A nanobody against DNA topoisomerase IV from Bacteroidota

An isoleucine on a strand of the target, DNA topoisomerase IV from Bacteroidota, touched side chains from both CDR1 and CDR3 of the starting nanobody. With two leucines, it formed a hydrophobic patch among mostly polar neighbors. All structures and outcomes here were computed predictions, and none was checked by experiment.

Target sequence: MKKLLILPLLLLLASCYNQERNCKDFKTGKFTFTQVIDSVQKTSTFERSENLQIETFEGKTDTASVRWVNDCECVLQKLNPKNMQEKKSISMRIVTTKKNTYTFEYSYVGEAKKEKGTVTKID

Starting nanobody sequence: EVQLVESGGGLVQPGGSLTLSCAASGFIVSTRIMAWYRQAPGKKRELVAFITEEGQIDYMDSVKGRFTISRDNAKNSVYLQMNSLRAEDTAVYYCAAYDDEKAGWSWGQGTLVTVSS

This is the structural model for those sequences.
Amino acid sequence: MKKLLILPLLLLLASCYNQERNCKDFKTGKFTFTQVIDSVQKTSTFERSENLQIETFEGKTDTASVRWVNDCECVLQKLNPKNMQEKKSISMRIVTTKKNTYTFEYSYVGEAKKEKGTVTKID
Amino acid sequence: EVQLVESGGGLVQPGGSLTLSCAASGFIVSTRIMAWYRQAPGKKRELVAFITEEGQIDYMDSVKGRFTISRDNAKNSVYLQMNSLRAEDTAVYYCAAYDDEKAGWSWGQGTLVTVSS
Repeated sequence: MKKLLILPLLLLLASCYNQERNCKDFKTGKFTFTQVIDSVQKTSTFERSENLQIETFEGKTDTASVRWVNDCECVLQKLNPKNMQEKKSISMRIVTTKKNTYTFEYSYVGEAKKEKGTVTKID
Repeated sequence: EVQLVESGGGLVQPGGSLTLSCAASGFIVSTRIMAWYRQAPGKKRELVAFITEEGQIDYMDSVKGRFTISRDNAKNSVYLQMNSLRAEDTAVYYCAAYDDEKAGWSWGQGTLVTVSS
């Protein structure tokens, strides 16, 4: 009885540990992010330095500051916001890493809705 | 053809100052994100400071309050004023301009800064 209860708890701990292995490999570099919007696959490219991210999507570039709060979590803020929503900071957390990819969650600070995605490091 | 030529590097004592210059040709400096990167021996190249087309500026944490990036549109040049220099600032410094068509940086040849007593 007690041995069976310990095993499920250990599996939960191992799952959490697995999600944060190699975040440092993704703090800088060149990346692609692909998402499905209205049943159409769309891809953006971004380059991240320690405190700057430059994103290119459909021929347009956008810039954000980056501040890492720990190895796996950063805050992004657009440098030239076009409206009040874009003035909000974005919390981004790397959830899992595998080879040259990571999965992440992001949300606007102060909002409960989280978005998820997968990013590939290409450089 | 885009070209970036850095100058102003040299040997300086701790606590000293240097001004790095980057003369650009083939584009107008106010039309691109401009940056200074540096690379110390055995380390990865790292972003030191940037200025956007709209004039937004930021720095890496370890140089804030000591370094100042600026842009002179009349001379088509970008500068890095480095004050209160430390041994850890020793590196080759590179001027960089972001190229939207390449989705990447164009680089200068670099200028060596050595901070040593």

Residues are numbered sequentially along each chain, not by an antibody scheme. At the start, that isoleucine, target I54, lay against binder I33, Y98 and W105, while binder F50 covered the leucines, target L52 and L79.

In trial 1, with F50D+Y59N+W105Y, predicted binding dropped. Alongside F50 in CDR2, the backbone of binder Y59 had hydrogen-bonded to target N51. In CDR3, W105 had bonded to target E47 and rested on target L52 and I54. The variant could not be placed on the target reliably, so its contacts were unknown. A charged aspartate facing leucines was a plausible cost, but no single replacement could be blamed. The starting design was kept.

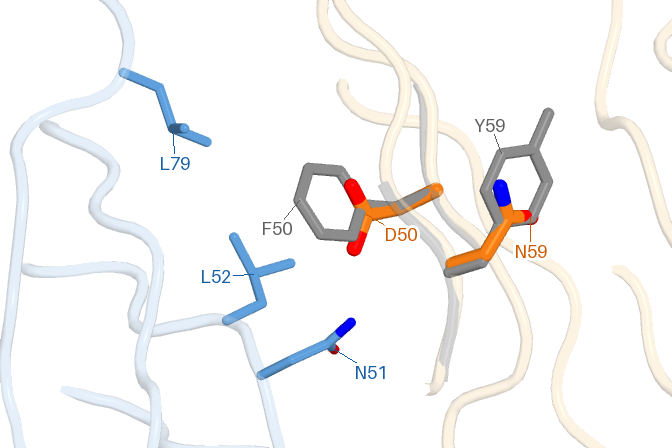
Binder F50D+Y59N laid onto the earlier pose near target N51, L52 and L79, with old side chains gray, new ones orange and target residues blue. Each close-up shows one of several predicted models, with close polar atoms joined by dashes; a bond that most other predictions lack is treated as absent in the text.

In trial 2, K102E probably made no difference to predicted binding. This CDR3 position only grazed target K30 with either side chain. Reversing a charge near a lysine might have been expected to help, but the contact was apparently too marginal to matter. The replacement was not kept.

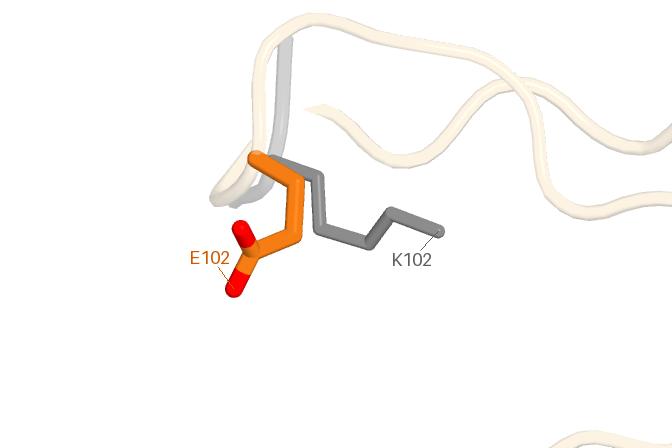
Binder K102E, with no target residue close enough to be drawn.

Trial 3 set D100T against the best design so far, and the variant was predicted to bind tighter. In CDR3, the aspartate had touched only target T61, whereas threonine reached target G59, K60 and T61. Binder Y98 also gained a hydrogen bond to target T56. An uncharged side chain is cheaper to remove from water, which may have let the loop settle closer. D100T was carried forward.

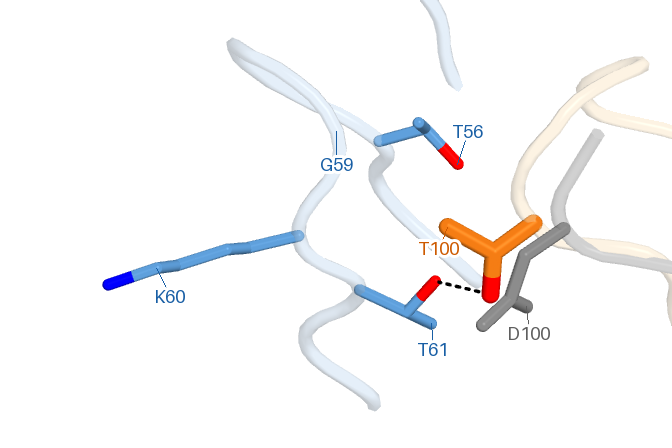
Binder D100T with target T56, G59, K60 and T61.

With Y98W in trial 4, predicted binding rose. The CDR3 tyrosine had lain against target I54 and T61 and bonded to target T56. Tryptophan kept the contact with target I54 and traded the others for packing against target E47. Its broader ring system seemed to be worth more than the lost hydrogen bond. Y98W joined D100T in the design.

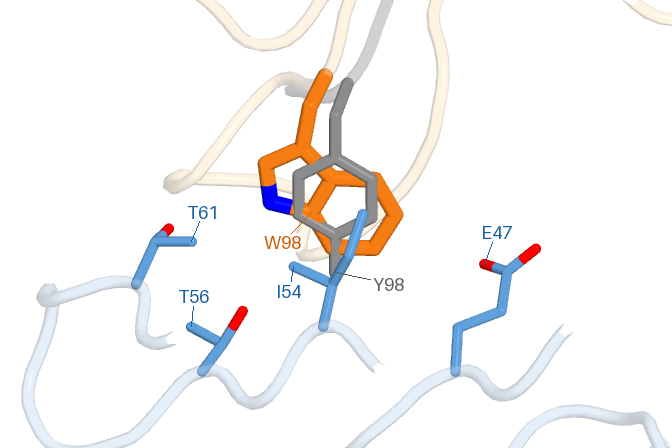
Binder Y98W with target E47, I54, T56 and T61.

In trial 5, F50H probably impaired binding, according to the prediction. Phenylalanine at this CDR2 position had spanned target L52 and L79, but histidine reached only L52. Its smaller, more polar ring was presumably a poorer partner for two leucines. Binder F50 stayed.

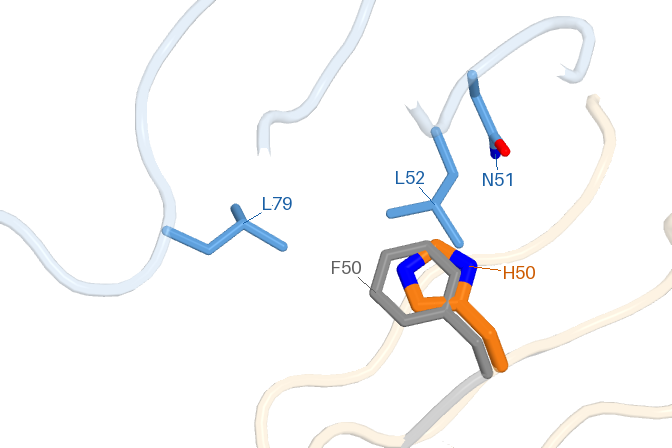
Binder F50H with target N51, L52 and L79.

Trial 6 compared E53P+Q56N+K102I with the best design so far, and the variant bound tighter in the prediction. In CDR2, N56 preserved the glutamine's packing against target L79 and its hydrogen bond to that residue's backbone, and added a bond to target N80. Binder position 53 had no lasting contact before or after, and position 102 still only brushed target K30. The shorter amide offered the most visible explanation, although proline might also have stiffened CDR2, and the effects were not separated. All three replacements were carried forward.

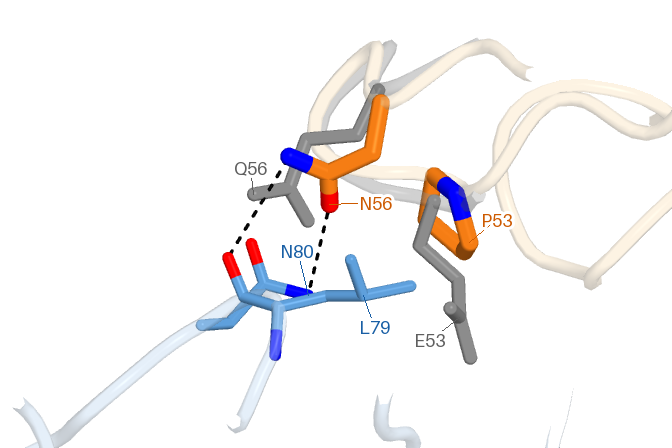
Binder Q56N+E53P with target L79 and N80.

Given N56G in trial 7, predicted binding dropped sharply. Glycine kept none of the asparagine's contacts with target L79 and N80. Over in CDR3, binder A103 also lost its backbone hydrogen bond to target K30 and its contact with target T56. A side chain at binder position 56 therefore appeared to steady the interface beyond its own neighbors, and glycine may have loosened the loop as well. The asparagine was retained.

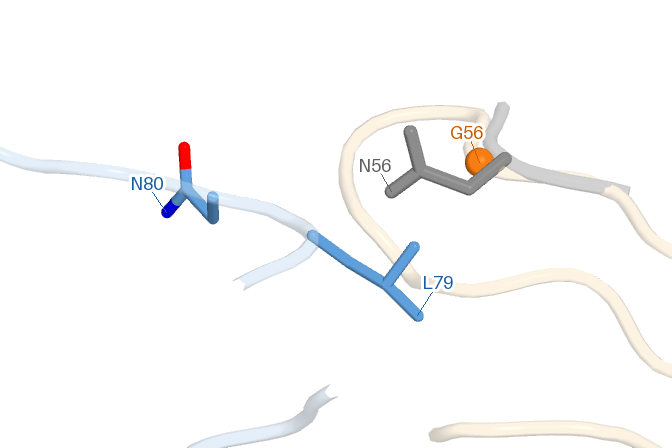
Binder N56G with target L79 and N80.

In trial 8, W98V was predicted to impair binding severely. Valine still touched target I54 but no longer reached target E47. Binder I33 lost target I54 and binder E54 lost target N80, although binder W105 gained a contact with target L52. The large ring had probably supported the surrounding interface in a way that a small hydrophobic group could not. Binder W98 stayed.

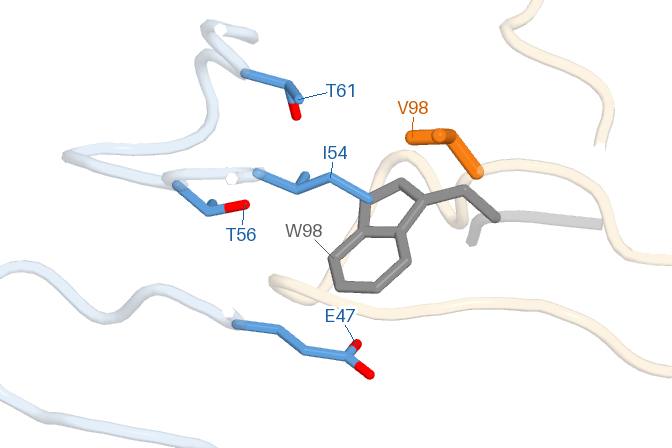
Binder W98V with target E47, I54, T56 and T61.

In trial 9, the A103S variant and the best design so far were predicted to bind about equally. The CDR3 backbone kept its hydrogen bond to target K30, while the residue's packing shifted from target T56 to T45. Either small residue could supply that backbone bond, which likely explained the tolerance. Alanine was kept.

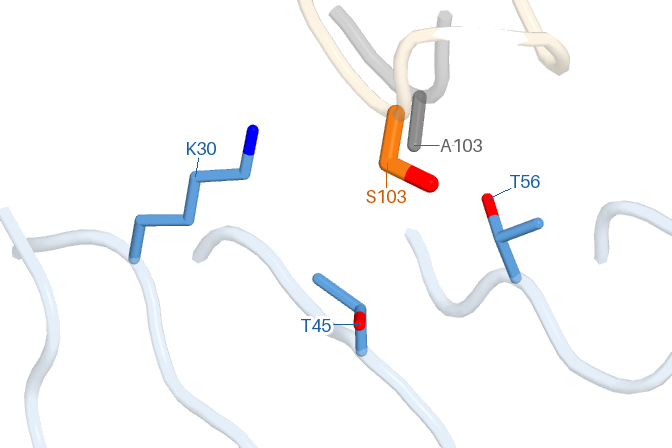
Binder A103S with target K30, T45 and T56.

With F50I in trial 10, predicted binding fell steeply. Isoleucine touched target L52 and L79 just as phenylalanine had, so the contacts did not explain the loss. One possibility was that a flat ring fitted against the leucines better than a side chain branching close to the backbone. The replacement was discarded.

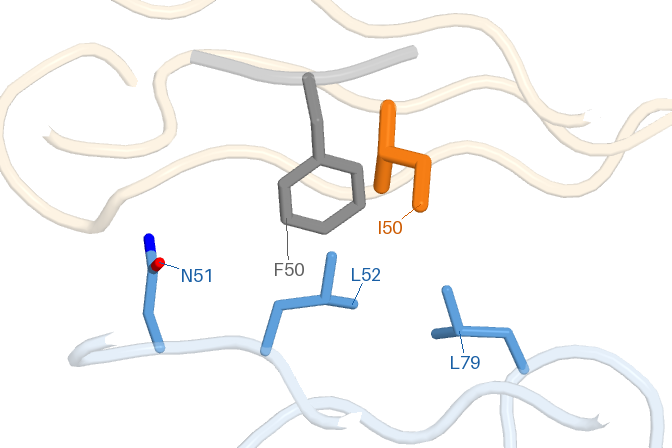
Binder F50I with target N51, L52 and L79.

In trial 11, T52V+N56Y+Y59N, all in CDR2, probably left modelled binding unchanged. Binder V52 settled against target L79, which the threonine had only skimmed. Binder Y56 also lay against that leucine but lacked the asparagine's hydrogen bonds, and binder E54 lost its bond to target N80. Binder N59 kept the backbone bond to target N51, while new bonds linked binder D58 to target N51 and the backbone of binder D61 to target E50. Gains and losses may have cancelled. None of the three replacements was kept.

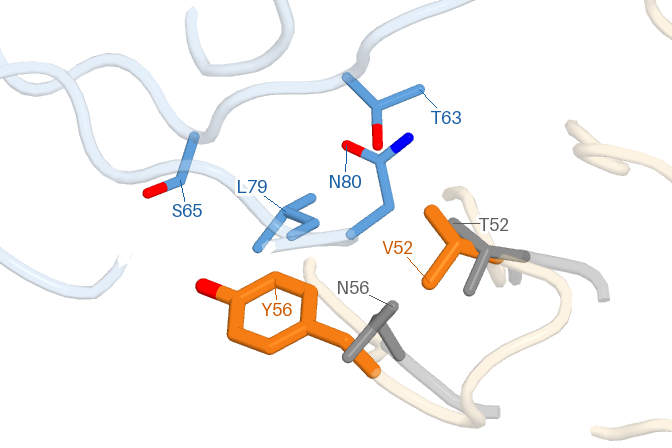
Binder N56Y+T52V with target T63, S65, L79 and N80.

Trial 12 set W98L against the best design so far, and the variant was predicted to bind far more weakly. Like valine, leucine held target I54 but lost target E47, and binder I33 again left target I54. Binder N56 also lost its packing against target L79 and its bond to target N80. New contacts from binder F50, T52 and T100 evidently did not compensate. This strengthened the inference that position 98 needed a broad aromatic surface, and tryptophan was retained.

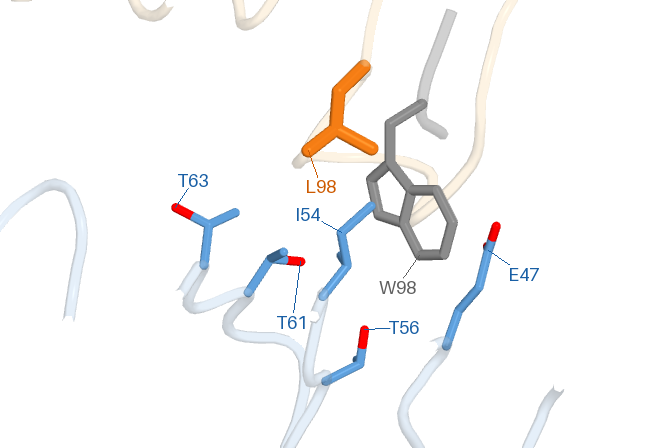
Binder W98L with target E47, I54, T56, T61 and T63.

Given D58N in trial 13, predicted binding dropped. Aspartate and asparagine at this CDR2 position both made only glancing contact with target N51. The replacement removed a negative charge with little change in shape, but the contacts did not show why that mattered. Binder D58 stayed.

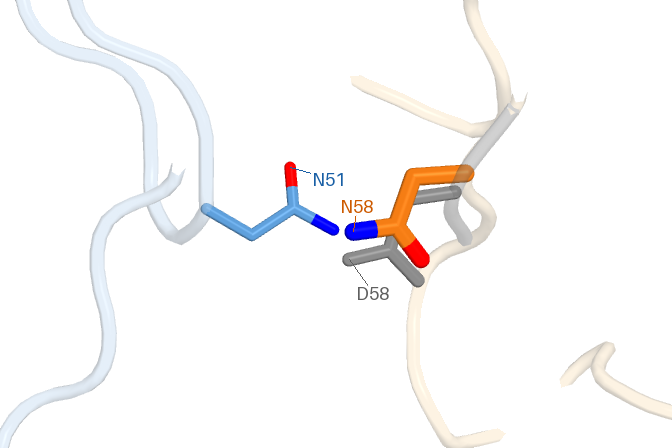
Binder D58N with target N51.

In trial 14, F50M probably weakened binding as computed. Methionine kept target L52 but lost target L79. Binder I33 also lost target T63, and framework residue L47 lost target L52, although binder D61 gained contacts with target E50 and N51. A flexible hydrophobic chain apparently could not stand in for the rigid phenyl ring, so phenylalanine was kept.

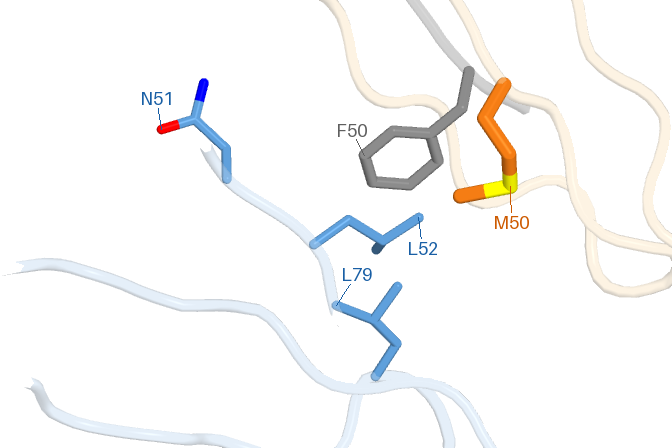
Binder F50M with target N51, L52 and L79.

Trial 15 compared E54G+W98Y+T100S with the best design so far, and the variant was predicted to bind more weakly. Glycine in CDR2 gave up the glutamate's packing and hydrogen bond with target N80, and binder N56 lost its bond to the same residue. In CDR3, Y98 kept target I54 but exchanged contact with target E47 for a bond to target T56. Binder S100 lost the threonine's bond to target T61 and only skimmed the surface. Each replacement removed something, so the loss could not be assigned to one. The variant was set aside.

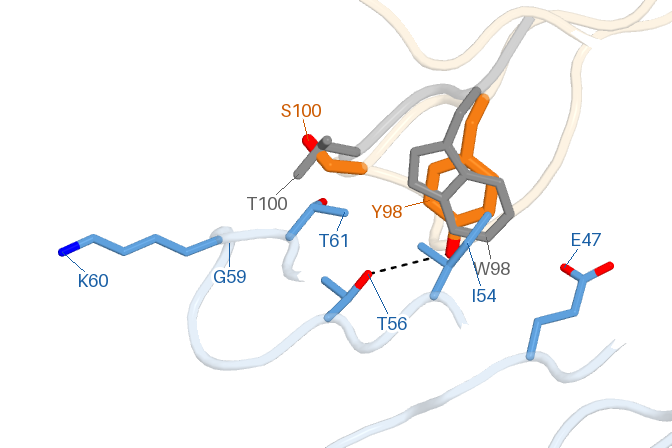
Binder W98Y+T100S with target E47, I54, T56, G59, K60 and T61.

With D58P in trial 16, predicted binding fell. The aspartate had hardly touched target N51, whereas proline rested against target L79, and binder L47 and M60 gained contacts with target E50. However, the hydrogen bonds from binder N56 to target N80 and from the backbone of binder Y59 to target N51 disappeared. Proline may have distorted this stretch of CDR2. Since asparagine had also fared worse here, losing the charge may have contributed too. The replacement was not kept.

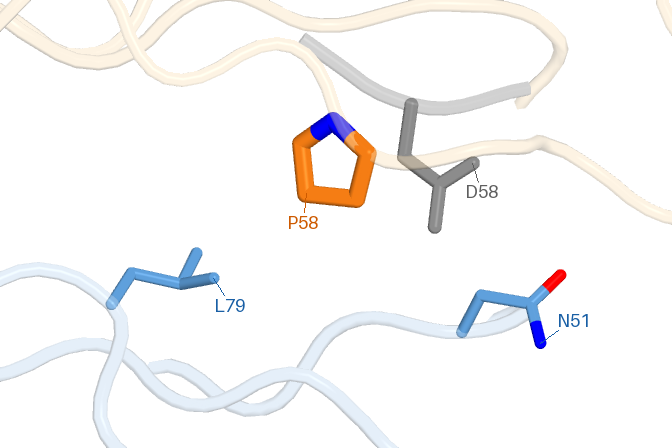
Binder D58P with target N51 and L79.

The best design overall came from trial 6 and carried E53P+Q56N+Y98W+D100T+K102I. It was predicted to bind far better than the starting nanobody, and its interface was modelled with confidence.

Final nanobody sequence: EVQLVESGGGLVQPGGSLTLSCAASGFIVSTRIMAWYRQAPGKKRELVAFITPEGNIDYMDSVKGRFTISRDNAKNSVYLQMNSLRAEDTAVYYCAAWDTEIAGWSWGQGTLVTVSS

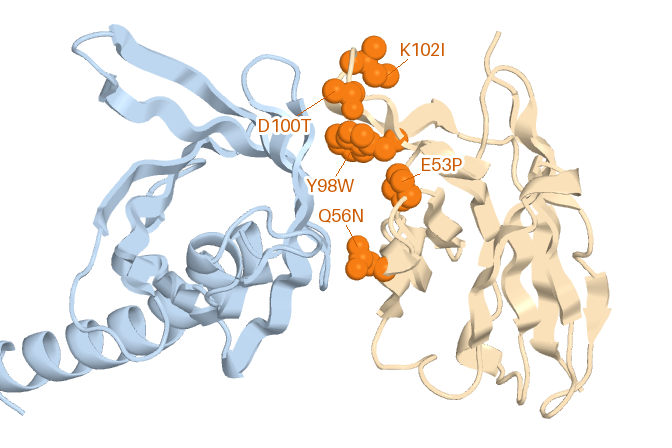
The whole final complex, with the target pale blue, the binder pale orange and the side chains that differ from the start as orange spheres.

Taken together, the predictions favored aromatic rings over the target's hydrophobic patch. Binder position 98 did best with tryptophan against target I54 and E47, less well with tyrosine, and far worse with valine or leucine. Binder position 50 favored phenylalanine across target L52 and L79, over histidine, methionine and especially isoleucine. Binder I33, L47 and W105 completed this surface, though none was tested alone.

Around that core, the predictions favored compact polar side chains: threonine over aspartate at binder position 100, beside target T61, and asparagine at position 56, which reached target L79 and shared target N80 with binder E54. Tyrosine at binder position 56 was tolerated alongside other replacements. Binder positions 59 and 103 bonded through their backbones and seemed more permissive, as did the peripheral position 102. The changes to avoid, by these predictions, were removing either core ring, putting glycine at binder position 56, and replacing binder D58 with asparagine or proline.